# Antibody changes against copper-transporting ATPase 1

A glutamate on one helix of the target lay where the starting antibody's two CDR3 loops met. The target was a domain of copper-transporting ATPase 1, the copper pump associated with Menkes disease, and the binder was an Fv. All structures and binding outcomes here came from computation, not experiment.

Target sequence: MKTVLKVEGMTCEHCVKHVKEALEGVAGVKSAKVSLKDKSAKVDHSDSVTPEKLKAAVTEAGFEAA

Starting design: VH: QVQLQQSGPRLVRPSQTLSLTCAISGDSKAFESGTWSWIRQSPSRGLEWLGRTNPYIPDKNDYAVSVKSRITVNPDTSRNQFTLQLNSVTPEDTALYYCARIAAGVKPDDEYYWGQGTLVTVSS VL: QSALTQPASVSGSPGQSITISCTGTSSDVGGLLLITWYQQHPDKAPKVLLYYFDTRASGVSSRFSGSKSGNTASLTISGLQAEDQADYHCSSIVRKGRRVFGGGTKLTVL

Predicted structure:
């Protein structure tokens, strides 16, 4: 499955790396492509992963997700 | 396996600065991507999160409101360590201090590590 | 005091089931999805039992389970054993990336 999140507060490549690592650390996530330009993350994950869980990971990293 | 080793004084006088160091070993890349915290524990307040740093994103330091005016957490990427400085301490700051890597609760637990703890007494 | 409230103590006999509550006192705790439960034995650092309110950490017995309803997350320990006697803490992220802990619960096995 694929989920697209809006991610606010990313200002640099270290932010992008941190968000990517936070998302890919969720059990059942296969990959995350994070775009600083688009303020977004495209997440490829199993059916057991909910958008709420993905948003929670972004929040733990210190950013805002929608 | 990542290990967190704490060091620092066990006795601090009121009004002084409490300084503790947490050194990360066992995986040289672990410090690069993580979020690293200081937590303290006392009988009266239980566990209390104090603040966090991301060593490669310095503008992402967050601190507990209760200590925000007195606390600094500084990463040192060249030594794979991070420090706690808590200014103007009082006896209320007496506690067992931990450094830790703590995630949002959605990551596998192999990324959750705690230091051994340092009991700091603030007393005249 | 804390945005998460726990009972100060609970007790039970070997073989019983017990439940420890963790109640959010503000909307800041995000519906309790981020609740992490820790077990802490004397003189040791806390150890993660559950994360994401109901997912067991590696090596944690299936006797430990988590749930949530309304503003309350719960840790249930079934088949209570003497070694379960410990302090139990809940924790969550609140708004702006800050973390809070509950006050802790001392479990006594009688």
């Amino acid at each position: 499955m694929k989920t697209v999140l809006k991610v606010e507060g990313m200002t640099c490549e270290h932010c992008v790396k941190h968000v990517k690592e936070a998302l890919e650390g969720v059990a059942g996530v296969k990959s995350a492509k994070v775009s600083l330009k688009d303020k977004s993350a495209k997440v490829d994950h199993s059916d057991s992963v909910t958008p709420e869980k993905l948003k929670a990971a972004v929040t733990e990293a210190g950013f805002e997700a929608a | 396996q990542v290990q967190l080793q704490q060091s620092g004084p066990r006795l601090v006088r009121p009004s002084q600065t409490l300084s503790l160091t947490c050194a990360i070993s066992g995986d040289s890349k672990a410090f690069e991507s993580g979020t690293w915290s200081w937590i303290r524990q006392s009988p009266s307040r239980g566990l209390e999160w104090l603040g966090r740093t991301n060593p490669y994103i310095p503008d992402k330091n967050d601190y507990a409101v209760s200590v925000k005016s007195r606390i600094t957490v500084n990463p040192d990427t060249s030594r794979n360590q991070f420090t706690l400085q808590l200014n103007s301490v009082t006896p209320e700051d007496t506690a067992l201090y931990y450094c830790a890597r703590i995630a949002a609760g959605v990551k596998p637990d192999d990324e959750y590590y705690w230091g051994q703890g340092t009991l700091v007494t603030v007393s005249s | 005091q804390s945005a998460l409230t726990q009972p100060a103590s609970v007790s039970g006999s070997p073989g019983q089931s017990i439940t420890i509550s963790c109640t959010g006192t503000s909307s800041d705790v995000g519906g309790l999805l981020l609740i992490t439960w820790y077990q802490q034995h004397p003189d040791k650092a806390p150890k993660v039992l559950l994360y994401y309110f109901d997912t067991r950490a590696s090596g944690v017995s299936s006797r430990f389970s988590g749930s949530k309803s309304g503003n309350t997350a719960s840790l249930t320990i079934s088949g209570l054993q003497a070694e379960d006697q410990a302090d139990y803490h809940c924790s969550s992220i609140v708004r702006k990336g800050r973390r809070v802990f509950g006050g802790g619960t001392k479990l006594t096995v009688l």

The prefixes H: and L: mark the binder's heavy and light chains, and unprefixed residues belong to the target. Numbering is sequential along each chain and follows no antibody scheme. Each variant was built on the best design so far, called the baseline.

## 1. L:Leu34→Tyr + L:Tyr52→Lys

For predicted binding, L:Leu34→Tyr + L:Tyr52→Lys was detrimental. In the baseline, L:Leu34 of CDR-L1 rested on Ala56, and L:Tyr52 of CDR-L2 lay against Lys53. The variant could not be placed reliably on the target. A lysine beside Lys53 may have been repelled, or the larger tyrosine may have crowded Ala56. Neither change was kept.

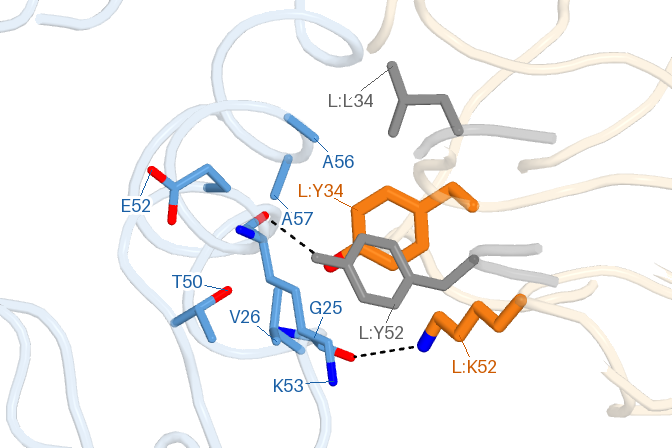
L:Leu34→Tyr + L:Tyr52→Lys near Lys53 and Ala56, with old side chains gray, new ones orange and target residues blue. Throughout, dashed lines are the polar contacts of just the one model drawn; some don't hold up in repeat predictions, and the text doesn't count them.

## 2. H:Lys60→Val + H:Pro108→Leu

The H:Lys60→Val + H:Pro108→Leu variant's computed binding underperformed the baseline. H:Lys60 of CDR-H2 had hydrogen-bonded to the Gly62 backbone and leaned on Phe63, while H:Pro108 of CDR-H3 only grazed Gly25. No dependable complex emerged. Valine lacks lysine's reach and amine, and removing proline can loosen a loop, so either could have been responsible. Both were dropped.

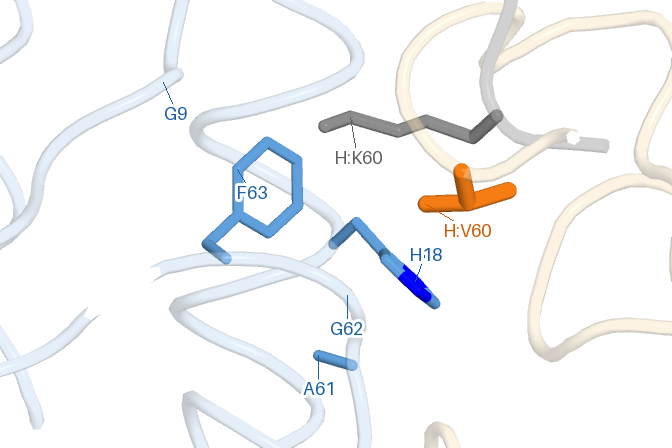
H:Lys60→Val beside Ala61, Gly62 and Phe63.

## 3. H:Glu111→Arg + L:Gly97→Arg

Upon H:Glu111→Arg + L:Gly97→Arg, the complex was predicted to form far more readily. In CDR-H3, the glutamate had lacked a lasting partner, whereas H:Arg111 hydrogen-bonded to the Gly25 backbone. In CDR-L3, the glycine had merely brushed Thr59, whereas L:Arg97 settled against Gly62.

Longer reach and added positive charge plausibly suited a surface carrying Glu21, Glu24 and Glu60, though neither change was tested alone. Both entered the baseline.

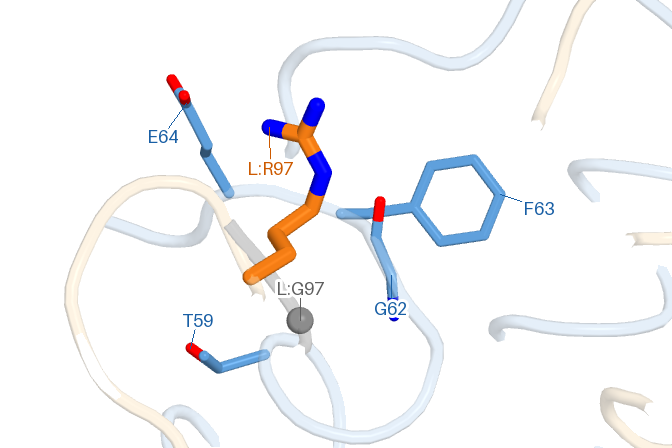
L:Gly97→Arg with Thr59, Gly62, Phe63 and Glu64.

## 4. L:Arg98→Gln

With L:Arg98→Gln, the binder performed much like the baseline in the prediction. Neither side chain at this CDR-L3 position engaged the target consistently, which probably explains why the charge was dispensable. The baseline kept its arginine.

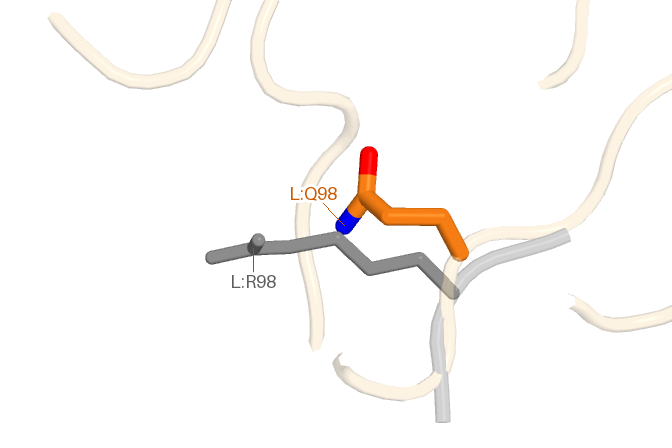
L:Arg98→Gln, with no target residue near enough to be drawn.

## 5. H:Ala104→His + H:Arg111→Phe

The H:Ala104→His + H:Arg111→Phe form was expected to grip the target less tightly. In CDR-H3, histidine retained alanine's contact with Glu60, reached Ala22 and Ala61, and hydrogen-bonded to the Ala61 backbone. Phenylalanine lay against Gly25 but could not reproduce arginine's hydrogen bond.

Elsewhere, H:Lys60 and H:Ala103 gained contacts, while H:Ser33 lost Glu21 and L:Ile93 lost Glu60. Giving up the arginine may have outweighed the added packing, although the histidine could also have been at fault. The baseline stood.

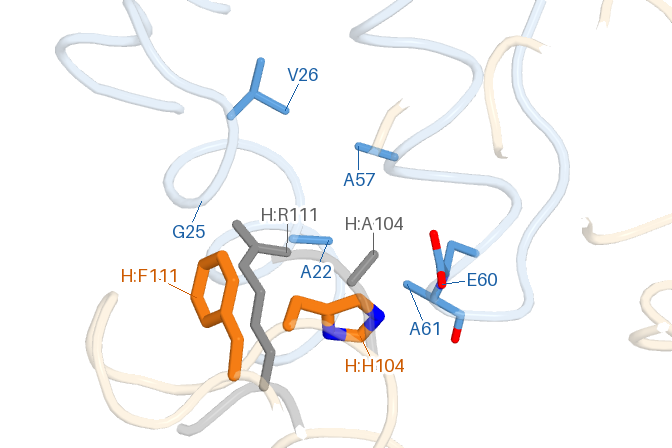
H:Ala104→His + H:Arg111→Phe among Ala22, Gly25, Glu60 and Ala61.

## 6. H:Ser33→Thr + H:Gly105→Asp

As far as modelled binding went, H:Ser33→Thr + H:Gly105→Asp was detrimental. In CDR-H1, serine's hydrogen bond to Glu21 gave way to threonine resting on Lys17. In CDR-H3, glycine had skimmed Glu21, Ala22 and Gly25, and the aspartate instead bonded to His18 and touched Ala61.

The H:Lys60 bond to Gly62 and the L:Ile93 contact with Glu60 also disappeared. A carboxylate so near Glu21 may have been costly, as may the loss of serine's bond. Neither change was retained.

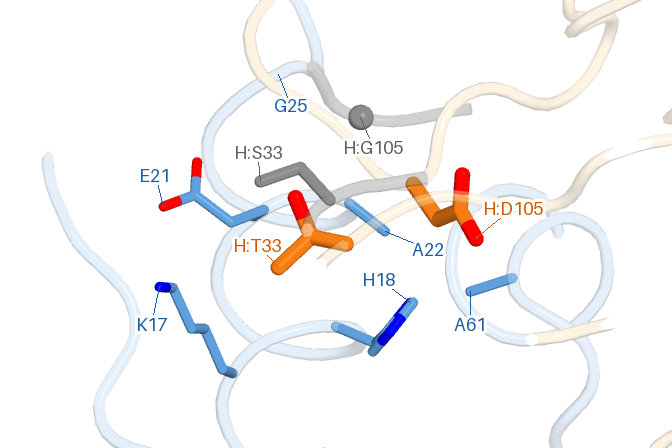
H:Ser33→Thr + H:Gly105→Asp around Lys17, His18, Glu21 and Ala61.

## 7. H:Tyr56→Asn

The H:Tyr56→Asn variant's predicted binding fell far below the baseline. This CDR-H2 tyrosine had lain against His14, but asparagine hardly reached His14 or Lys17. H:Glu32 lost its salt bridge with Lys17, H:Ser33 its bond to Glu21, and H:Ile57 its contact with Cys15. A new bond from L:Thr55 to Lys53 did not compensate. The ring probably helped seat the neighbouring residues on this helix, and it stayed.

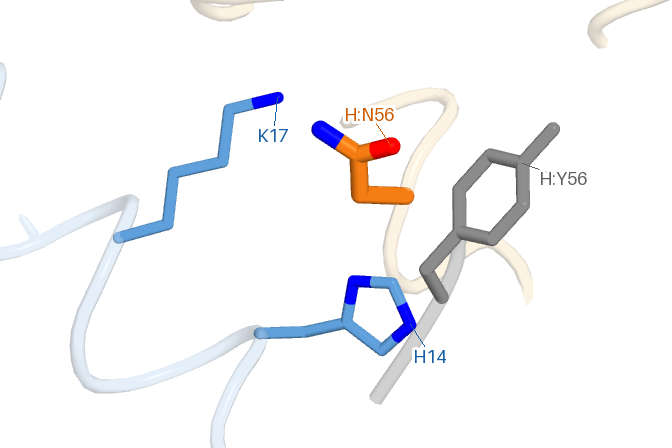
H:Tyr56→Asn next to His14 and Lys17.

## 8. H:Ile57→Phe

After H:Ile57→Phe, the modelled complex formed far less readily. The CDR-H2 isoleucine had nestled among Cys12, His14, Cys15 and His18. With phenylalanine, no trustworthy binding arrangement was found. A broad, rigid ring presumably did not fit a space suited to a compact branched chain, and isoleucine remained.

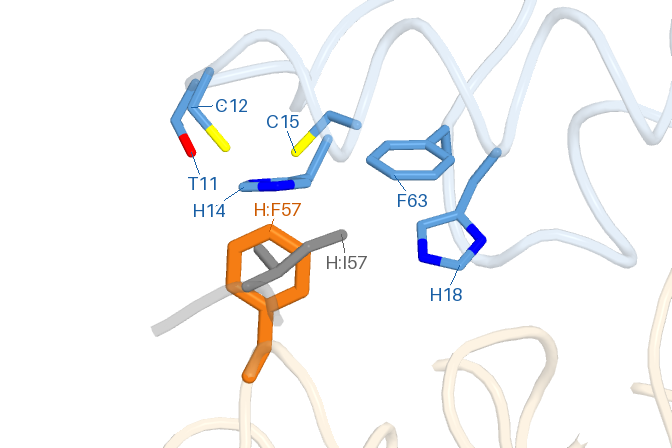
H:Ile57→Phe among Cys12, His14, Cys15 and His18.

## 9. H:Asn54→Phe

With H:Asn54→Phe, the binder was computed to outperform the baseline by a wide margin. This CDR-H2 asparagine had hydrogen-bonded to His18. Phenylalanine gave up that bond and pressed against both His18 and Ala61, while H:Ala103 came into contact with Glu60.

A surface hydrogen bond competes with water, so covering a histidine ring and an alanine methyl with a nonpolar face was plausibly worth more. The change was carried forward.

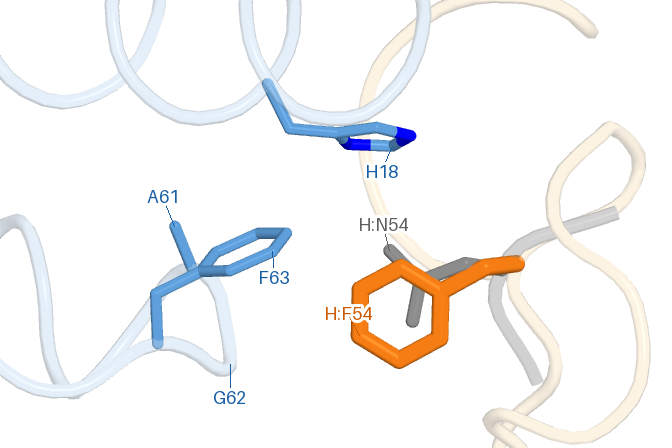
H:Asn54→Phe facing His18, Ala61, Gly62 and Phe63.

## 10. H:Glu32→Ile + H:Lys60→Val

The H:Glu32→Ile + H:Lys60→Val form was predicted to hold the target far less tightly. In CDR-H1, isoleucine touched His14 in place of glutamate's salt bridge with Lys17. Valine kept neither of lysine's contacts with Gly62 and Phe63.

H:Ile57 traded His14 for Phe63, H:Ser33 lost Glu21, and H:Ala103 lost Glu60. Removing polar anchors from both loops may have unsettled the heavy chain's fit. The pair was discarded.

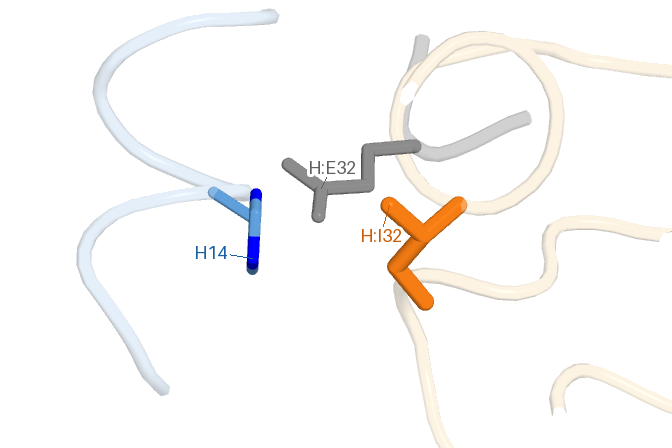
H:Glu32→Ile near His14, with the old binder laid onto the new pose.

## 11. H:Gly34→Pro

For computed binding, H:Gly34→Pro was severely detrimental. The CDR-H1 glycine had lightly touched His18 and Glu21. Proline grazed only His18, and H:Ala103 parted from Glu60. These small differences did not explain so large a drop, though proline may have blocked a backbone shape that the loop needed. Glycine was kept.

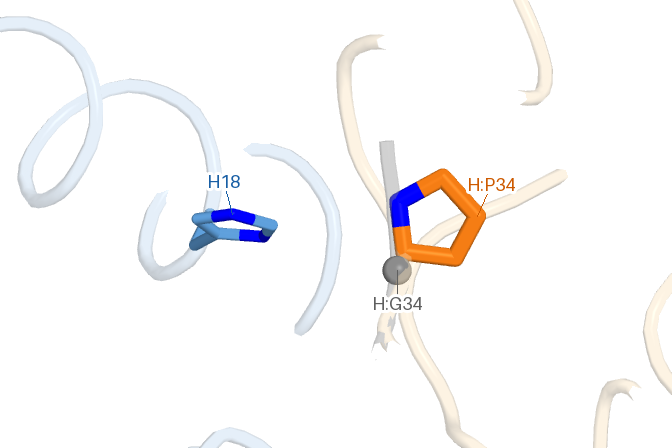
H:Gly34→Pro beside His18.

## 12. H:Glu32→Ser + H:Lys60→Met

The H:Glu32→Ser + H:Lys60→Met variant's modelled binding roughly paralleled the baseline. Serine replaced the salt bridge by hydrogen-bonding to Lys17 through its own side chain and backbone. Methionine lost the Gly62 bond but still lay on Phe63. The H:Ala103 contact with Glu60 lapsed.

Compared with variant 10, this suggested that staying in touch with Lys17 and Phe63 mattered more than the original charges. The baseline was unchanged.

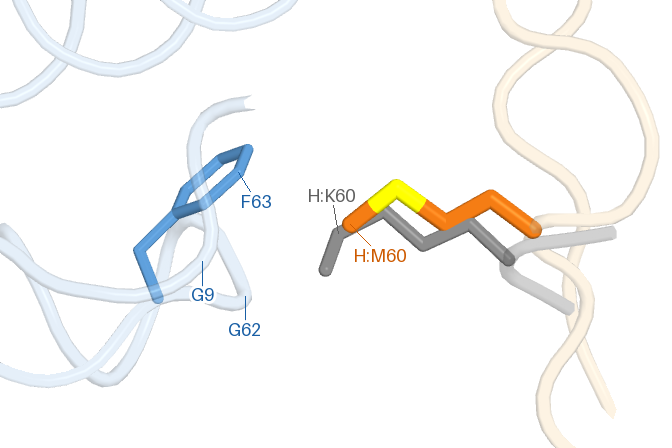
H:Lys60→Met with Gly9, Gly62 and Phe63.

## 13. L:Leu33→Tyr

Upon L:Leu33→Tyr, the complex was expected to form more readily. The CDR-L1 leucine had touched Glu52 and Ala56, whereas tyrosine lay along Glu52 and Lys53. Nearby, L:Tyr52 gained contact with Glu60 and L:Phe53 with Lys53.

Tyrosine can cover the carbon stems of charged side chains while tolerating their polar surroundings, which probably suited this helix. It joined the baseline.

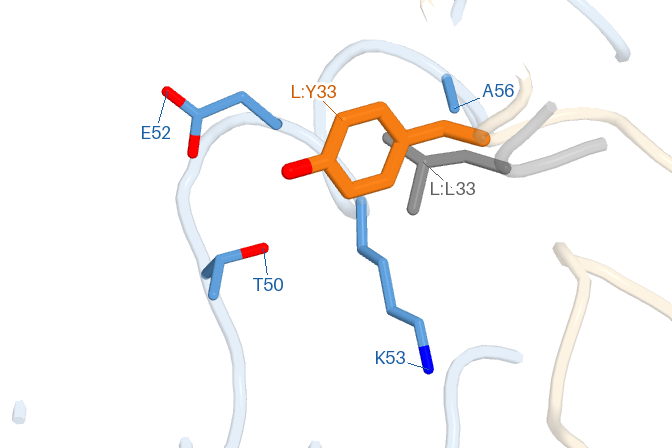
L:Leu33→Tyr alongside Glu52, Lys53 and Ala56.

## 14. L:Thr55→Asp

With L:Thr55→Asp, the binder was predicted to perform about like the baseline. The CDR-L2 threonine had scarcely met Ala27 and Lys53. Aspartate touched Ala27, bonded to its backbone and formed a salt bridge with Lys53, while L:Tyr51 bonded to the Gly25 backbone.

However, H:Val106 lost Glu24 and L:Arg97 lost Gly62. Those losses, or the cost of stripping water from the charges, may have cancelled the gains. Threonine stayed.

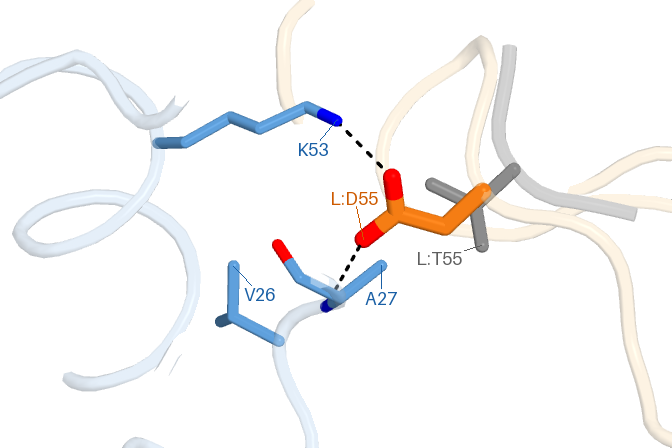
L:Thr55→Asp near Val26, Ala27 and Lys53.

## 15. H:Gly34→His + L:Tyr52→Trp

The H:Gly34→His + L:Tyr52→Trp form had a far weaker predicted grip. Histidine found no stable partner where glycine had skimmed His18 and Glu21. Tryptophan preserved tyrosine's contacts with Val26, Ala57 and Glu60, including the Glu60 hydrogen bond, and added Ala56.

The binder shifted, bringing H:Tyr56 onto His18 and Ala61 but separating H:Glu32 from Lys17, H:Ser33 from Glu21, and H:Arg52 from the Glu60 backbone. Bulk at the glycine position seemed the likelier cause, though it was not isolated. Both changes were dropped.

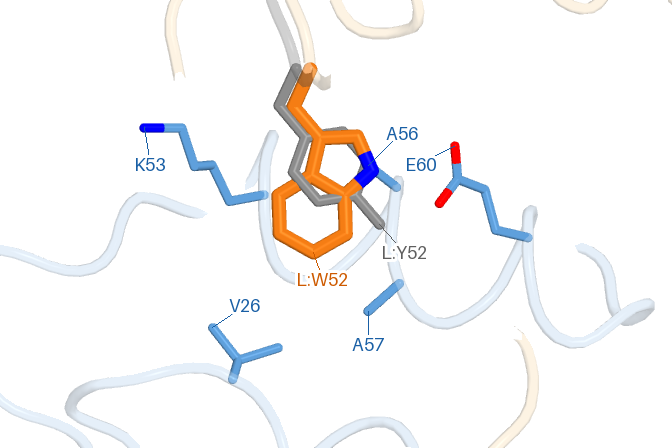
L:Tyr52→Trp by Val26, Ala56, Ala57 and Glu60, with the old binder laid onto the new pose.

## 16. H:Tyr56→Leu

As far as predicted binding went, H:Tyr56→Leu was detrimental. Leucine still met His14, but the H:Glu32 salt bridge with Lys17 and the H:Val106 contact with Glu24 vanished. H:Lys60 moved its hydrogen bond from the Gly62 backbone to that of Gly9.

The penalty was milder than asparagine's on an earlier baseline, suggesting that nonpolar bulk did part of the ring's job. Tyrosine remained.

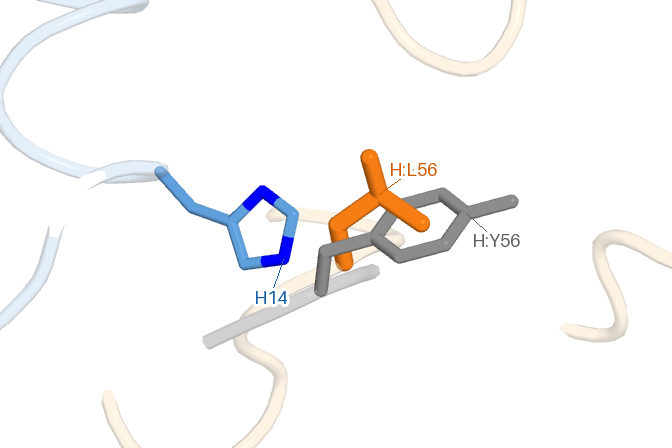
H:Tyr56→Leu against His14.

## 17. H:Gly34→Pro

On the baseline that now included L:Tyr33, the H:Gly34→Pro variant's computed binding greatly underperformed. Proline met His18 more fully than glycine had, and H:Arg111 bonded to the Gly25 backbone, but H:Phe54 lost Ala61 and H:Val106 lost Glu24. The repeated penalty with different contacts pointed toward a problem of loop shape or room. Glycine stayed.

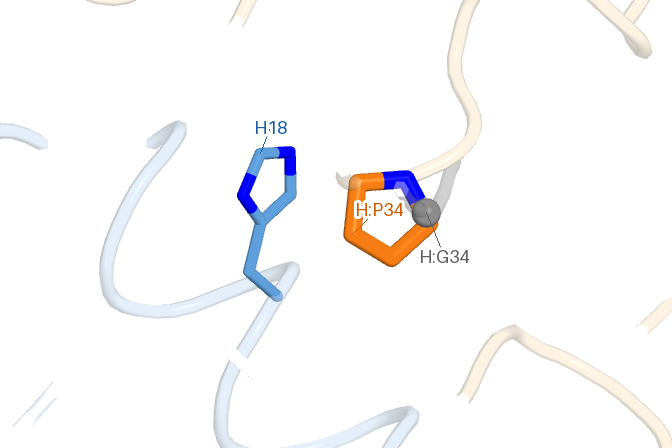
H:Gly34→Pro next to His18.

## 18. L:Thr55→Glu

After L:Thr55→Glu, the modelled complex formed about as readily. Like aspartate, glutamate turned threonine's glancing contacts into packing and a backbone bond at Ala27, plus a salt bridge with Lys53. L:Lys96 reached Glu64, but H:Arg111 lost the salt bridge it made with Glu60 in this baseline, and L:Arg97 left Gly62. Gains again appeared to be offset elsewhere, and the change was not adopted.

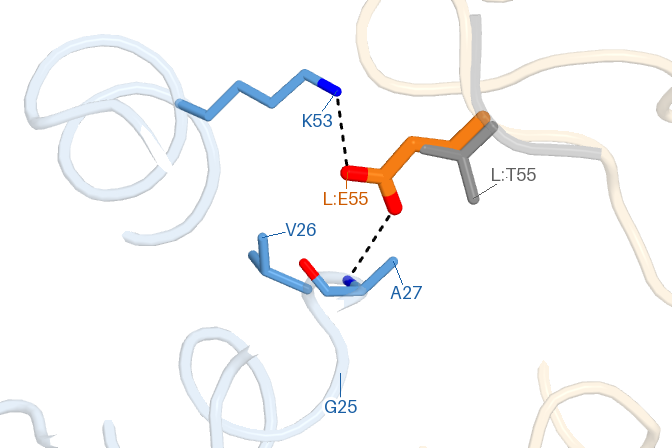
L:Thr55→Glu near Val26, Ala27 and Lys53.

## The final design

The best design combined H:Asn54→Phe + H:Glu111→Arg + L:Leu33→Tyr + L:Gly97→Arg. It was predicted to bind far better than the start, with a confidently modelled interface.

Final design: VH: QVQLQQSGPRLVRPSQTLSLTCAISGDSKAFESGTWSWIRQSPSRGLEWLGRTFPYIPDKNDYAVSVKSRITVNPDTSRNQFTLQLNSVTPEDTALYYCARIAAGVKPDDRYYWGQGTLVTVSS VL: QSALTQPASVSGSPGQSITISCTGTSSDVGGLYLITWYQQHPDKAPKVLLYYFDTRASGVSSRFSGSKSGNTASLTISGLQAEDQADYHCSSIVRKRRRVFGGGTKLTVL

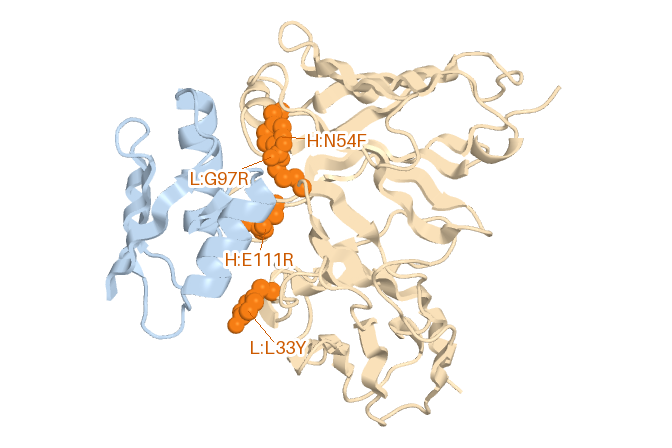
The whole final complex, with the target pale blue, the binder pale orange and side chains that differ from the start as orange spheres.

## What the predictions favored

Around His14, Cys15 and His18, the predictions favored closely fitted hydrophobic side chains in CDR-H2: a ring at H:Phe54 spanning His18 and Ala61, another at H:Tyr56 on His14, and compact H:Ile57. Beside them, polar H:Glu32 and H:Ser33 held Lys17 and Glu21, and the long H:Lys60 reached Phe63. Serine and methionine together were acceptable substitutes for that glutamate and lysine.

Glu60 was enclosed by salt bridges from H:Arg111 and L:Arg99, hydrogen bonds from L:Tyr52 and H:Arg52, and nonpolar contacts from H:Ala103, L:Leu34 and L:Ile93. The arginines H:Arg111 and L:Arg97 were favored as a pair, and Glu52 and Lys53 were better served by aromatic L:Tyr33 than by leucine.

The predictions argued against replacing H:Gly34 with proline or, probably, anything bulky, against removing the H:Tyr56 ring, and against putting a ring at H:Ile57. Valine in place of H:Lys60 was suspect, though never tested alone. An extra salt bridge to Lys53 brought no expected gain, so each new contact had to be weighed against what it disturbed elsewhere.